Biochemist: The target is a nitroreductase from Nocardia: MERIFAGLNASLYRVSGGKLGGRLGKAPILLLTTVGRKSGQRRTSPLLYRQEGDRYLIAGSHRGTPTHPDWVLNLRANPDAEVQINSKTIPVTATELSPAERDAAWPGLDAMYPSFADYRSKTDRTIPIFALVPRSDGSAGPR

The starting binder is a nanobody: DVQLQASGGGSVQAGGSLRLSCVASQNIPSNANVGWYRQVPGSQRERVALIAYGNIKYAGSVEGRFTISRDNAKNSIYLQMNNLKPEDSAVYYCRAVFYREYWGQGTQVTVSS

Where do they meet?

Structural biologist: Mainly along the target's R76–D80 stretch, its T93–E96 strand and its V133–S136 segment. Numbering runs sequentially along each chain, without an antibody scheme. Every structure and binding outcome here is computed rather than measured.

Biochemist: Is the nanobody's F98→R variant, in CDR3, predicted to bind more strongly?

Structural biologist: No, it appears to bind more weakly. F98 hydrogen-bonds to target R55 through its backbone, while the variant has no reliable pose. Arginine has the same backbone, so that bond alone doesn't explain the loss.

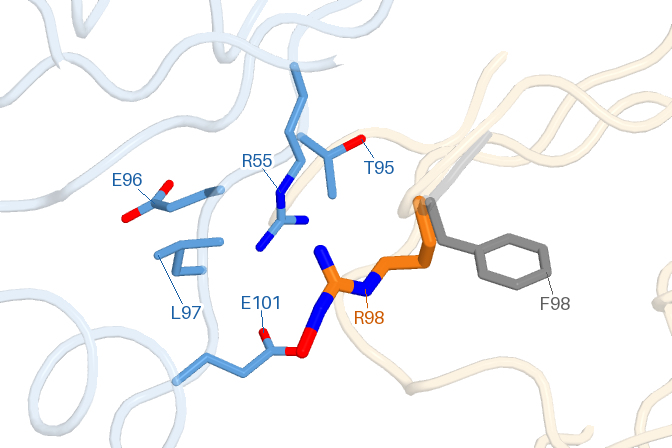
F98→R near target R55, T95 and E96, with the old side chain gray, the new one orange and target residues blue. Here and below, any dashes link polar atoms that lie close in one sampled model; the text counts only contacts that most of the models share.

Biochemist: Which way do Y53→R and N55→I in CDR2, with R100→Y in CDR3, shift predicted affinity?

Structural biologist: Downward. Originally Y53 rests against target E96, N55 hydrogen-bonds to target R76's backbone, and R100 forms a salt bridge with target D54. The variant cannot be placed confidently, and no single replacement can be blamed.

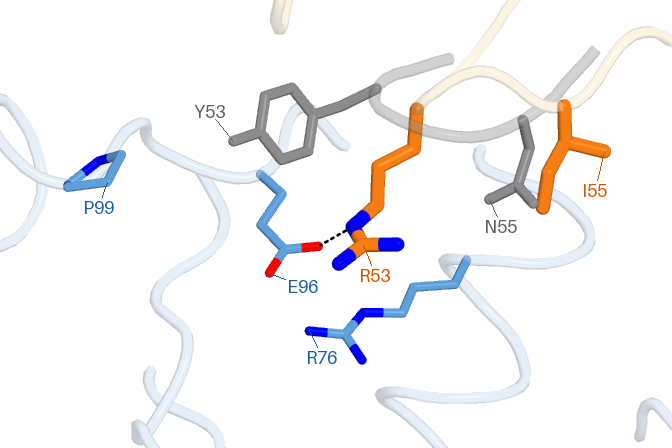
Y53→R and N55→I near target R76 and E96.

Biochemist: Does E101→R, in CDR3, leave affinity intact?

Structural biologist: No, predicted affinity drops. The nanobody's E101 lies against target R135 and hydrogen-bonds to target S136, including its backbone. The variant's pose is uncertain; plausibly arginine cannot accept those bonds and is repelled by R135.

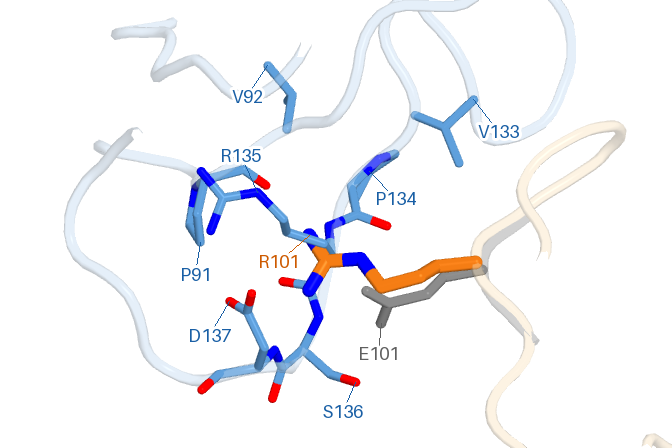
E101→R laid onto the earlier pose, near target R135 and S136.

Biochemist: Does combining N31→A in CDR1, K57→Y in CDR2 and V97→Q in CDR3 strengthen binding?

Structural biologist: No, it is predicted to weaken it. N31 hydrogen-bonds to the target's E101 and E96 backbone, K57 grazes target A77, and V97 packs against target T93 and V133. No dependable pose emerges. Removing an amide and making a nonpolar contact polar could both hurt.

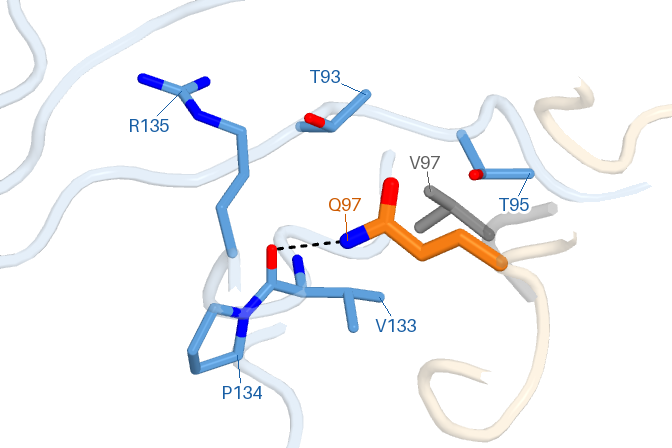
V97→Q near target T93, T95 and V133.

Biochemist: Predict the direction for N33→V, in CDR1.

Structural biologist: Sharply upward in the prediction, making this the incumbent, the design to beat. Asparagine touches target P79 and hydrogen-bonds to target A94's backbone. Valine gives up that bond but packs against target P79, T93 and T95. The nanobody's Y53 also gains contact with P79, and its V97 with T95, although R47 loses a hydrogen bond to target N78 and R95 a salt bridge to target D80. The proline ring and threonine methyls probably suit a compact nonpolar partner.

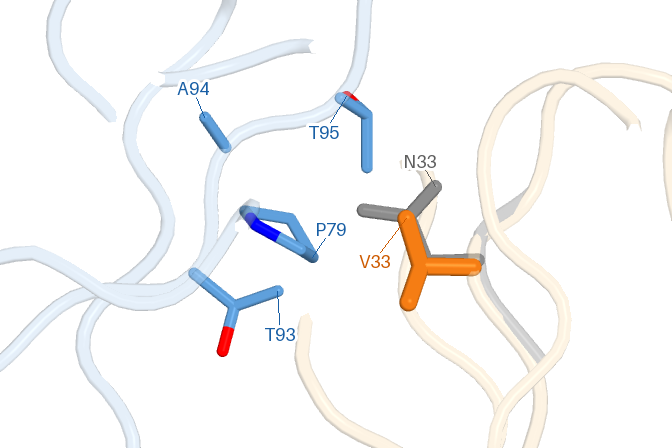
N33→V near target P79, T93, A94 and T95.

Biochemist: Is affinity preserved with G54→H, in CDR2?

Structural biologist: Yes, it is predicted to hold. Neither residue touches the target steadily, and neighboring Y53 loses its contacts with target P79 and A94. The incumbent stays.

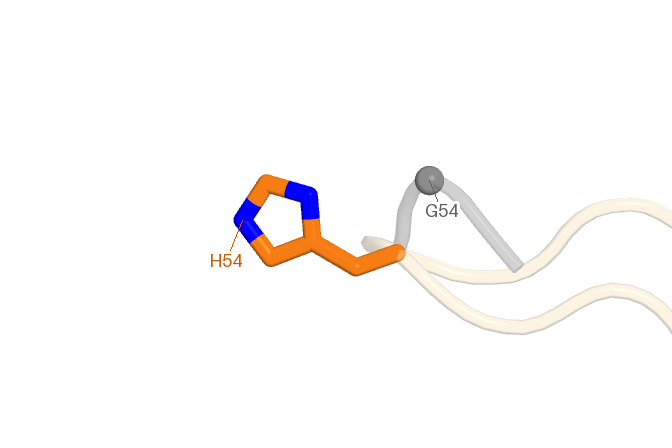
G54→H, with no target residue close enough to draw.

Biochemist: Do F98→D, Y99→W and E101→Q, all in CDR3, give tighter binding?

Structural biologist: No, predicted binding is far weaker, with no trustworthy pose. The incumbent's F98 backbone bonds to target R55, Y99 brushes target R55 and V133, and E101 engages target R135 and S136. Losing the charge beside R135 may contribute, but the three changes are inseparable.

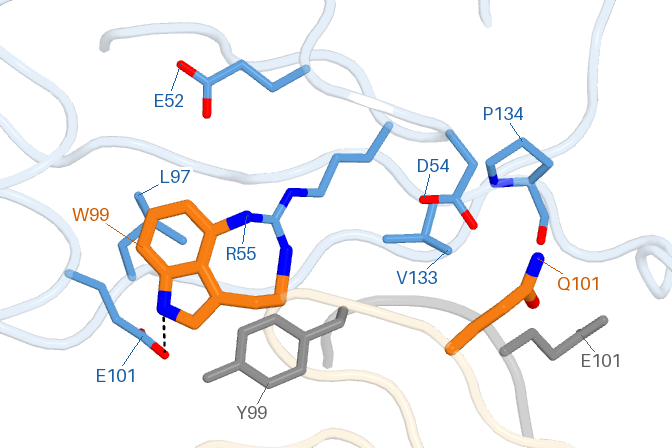
E101→Q and Y99→W near target D54, R55 and V133.

Biochemist: Which way does Y53→Q move affinity?

Structural biologist: Neither way; it is likely unchanged, so the incumbent stands. Tyrosine contacts target R76, P79, T95, E96 and F130 and hydrogen-bonds to target A94's backbone. Glutamine keeps only E96, while the nanobody's R47 regains its bond to target N78. The ring seems dispensable despite its many contacts.

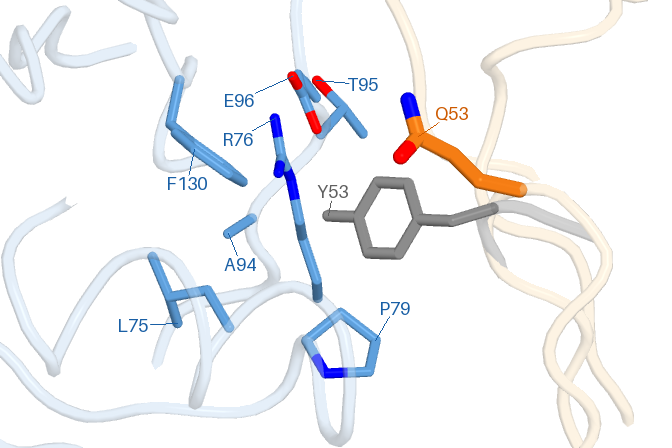
Y53→Q near target R76, P79, T95, E96 and F130.

Biochemist: Does affinity survive A52→S, in CDR2?

Structural biologist: Yes, it appears intact, and the incumbent is unchanged. Both small side chains sit against target P79. The nanobody's Y53 trades contacts with target P79, A94 and T95 for a hydrogen bond to target R76.

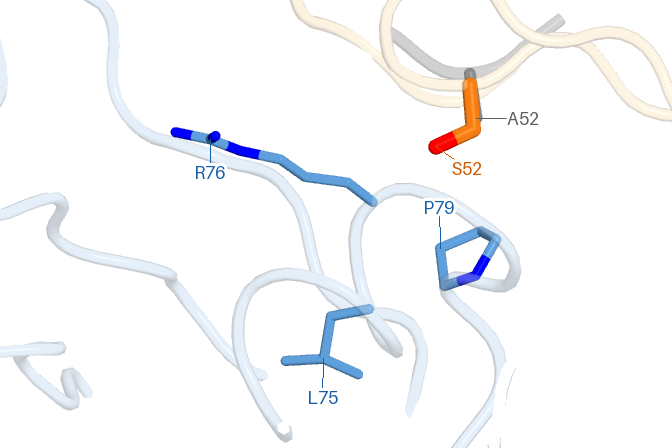
A52→S near target R76 and P79.

Biochemist: Is L50→K, in CDR2, expected to bind more strongly?

Structural biologist: No, it appears to bind much more weakly. Leucine packs against target P79, whereas the lysine variant finds no convincing placement. Burying a charge against that nonpolar ring is probably costly.

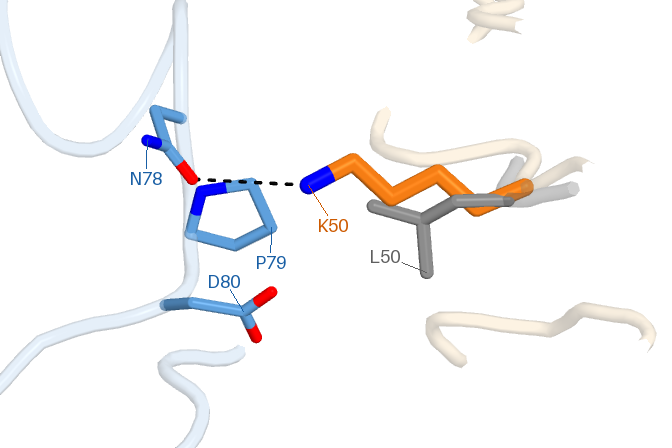
L50→K near target N78, P79 and D80.

Biochemist: Where do V33→N, K57→R and F98→W take affinity?

Structural biologist: Downward; it likely drops. R57 keeps lysine's hydrogen bond to target A77's backbone, and W98 keeps the backbone bond to target R55. N33 regains its bond to target A94 but loses valine's packing, and the nanobody's Y53 and V97 lose target P79 and T95, respectively. Given the earlier single replacement, the reversion is the likeliest cause.

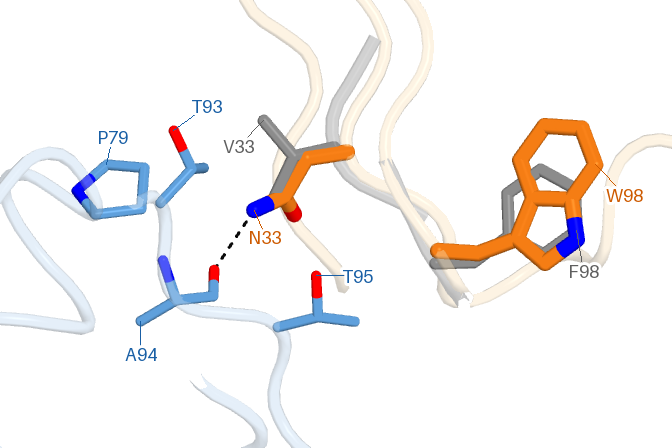
V33→N and F98→W, with target P79, T93, A94 and T95.

Biochemist: Does F98→Y leave affinity intact?

Structural biologist: Yes, the prediction is about level, so the incumbent remains. The backbone bond to target R55 persists, and neighboring Y99 now leans on R55. The added hydroxyl seems harmless.

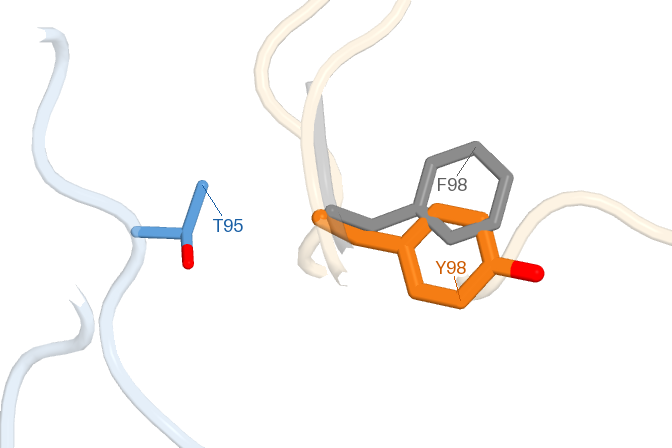
F98→Y near target T95.

Biochemist: Are A52→S, G54→H and R100→K together predicted to bind more strongly?

Structural biologist: Yes, and they form the new incumbent. S52 stays against target P79, and K100 only skims target V133, much as arginine does. Unlike glycine, H54 now packs against target R76 and hydrogen-bonds to it and target E96; histidine can both donate and accept. The nanobody's R47 and K57 engage target N78, and its N55 bonds to target A77's backbone, while Y53 loses target R76, P79 and A94. A52→S and G54→H are each neutral alone and R100→K is never isolated, so credit goes to the combination.

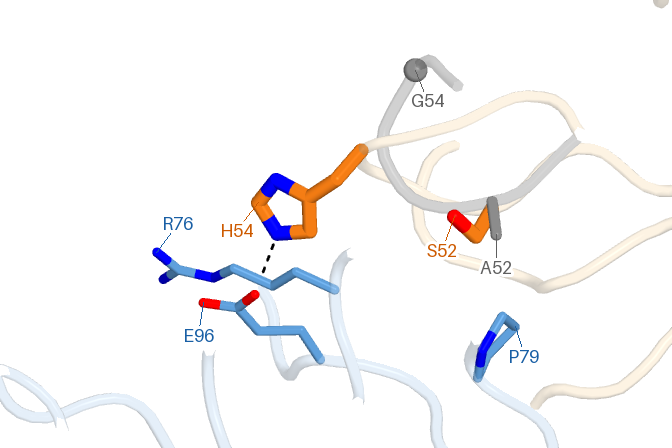
G54→H and A52→S near target R76, P79 and E96.

Biochemist: Predict the direction for V33→I, K57→Q and V97→I.

Structural biologist: Steeply downward, as modelled. I33 keeps target P79 and T95 but loses T93. Q57 swaps packing on target N78 for a bond to target A77's backbone, and I97 retains target T93 and V133. The nanobody's R47 and R95 lose contacts with target N78 and R135, respectively, while N55 gains a bond to target R76's backbone. The larger isoleucines may crowd the interface, though neither is tested alone.

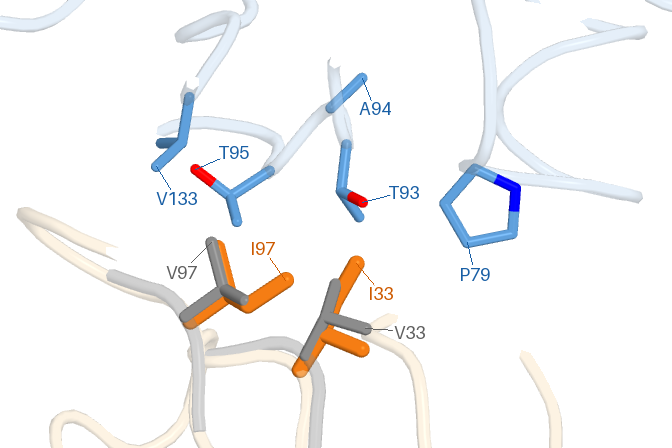
V33→I and V97→I near target P79, T93, T95 and V133.

Biochemist: Is affinity unchanged by K57→V?

Structural biologist: No, predicted affinity actually increases, and this becomes the incumbent. Lysine packs against target N78; valine only grazes target A77, N78 and P79, while the nanobody's N55 settles against A77. The contacts don't clearly explain the gain.

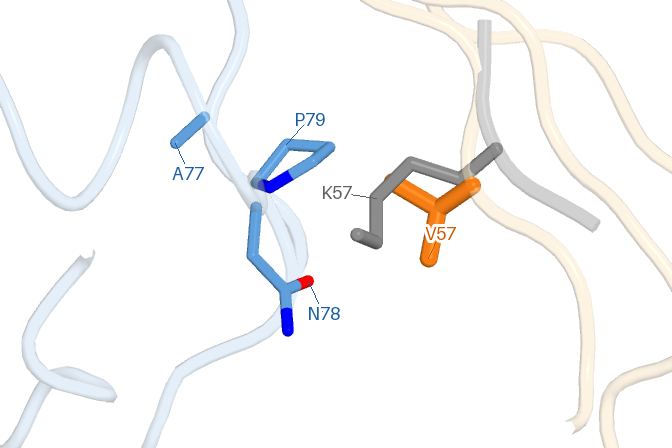
K57→V near target A77, N78 and P79.

Biochemist: Does N55→G improve binding?

Structural biologist: No, predicted binding weakens. Asparagine packs against target A77 and hydrogen-bonds to its backbone, whereas glycine makes no lasting contact. Losing that amide probably loosens CDR2's hold.

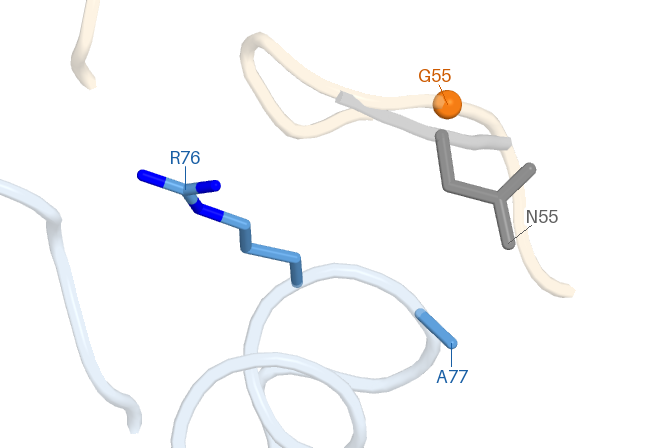
N55→G near target R76 and A77.

Biochemist: Which design comes out best overall?

Structural biologist: The one carrying N33→V, A52→S, G54→H, K57→V and R100→K. It has a confidently modelled interface and is predicted to bind far better than the start: DVQLQASGGGSVQAGGSLRLSCVASQNIPSNAVVGWYRQVPGSQRERVALISYHNIVYAGSVEGRFTISRDNAKNSIYLQMNNLKPEDSAVYYCRAVFYKEYWGQGTQVTVSS

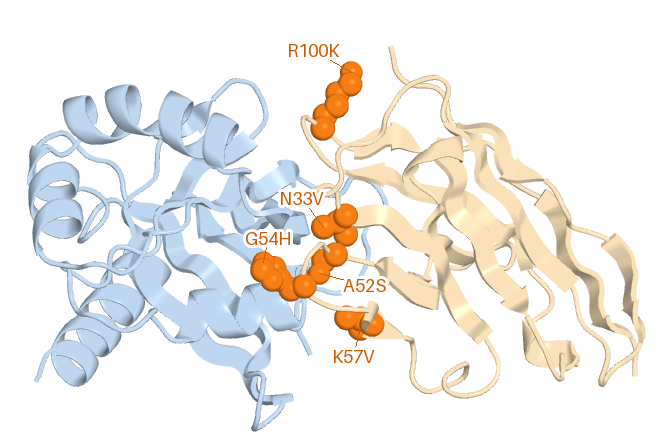
The final complex, with the target pale blue, the nanobody pale orange and changed side chains as orange spheres.

Biochemist: So what does this target want from a binder?

Structural biologist: The predictions favor a nonpolar center: the nanobody's V33, L50 and V97 covering target P79, T93, T95 and V133, with valine at 33 the clearest gain. Around it they favor polar partners: N55 for target A77, E101 for target R135 and S136, and H54, alongside S52 and K100, for target R76 and E96. The nanobody's N31, R47 and R95 add hydrogen bonds, though none is tested alone. Valine is preferred to lysine at 57, while 53 tolerates glutamine and 98 tyrosine. The predictions argue against lysine at 50, arginine at 98 or 101 and glycine at 55 and, less certainly, against enlarging the valines at 33 and 97.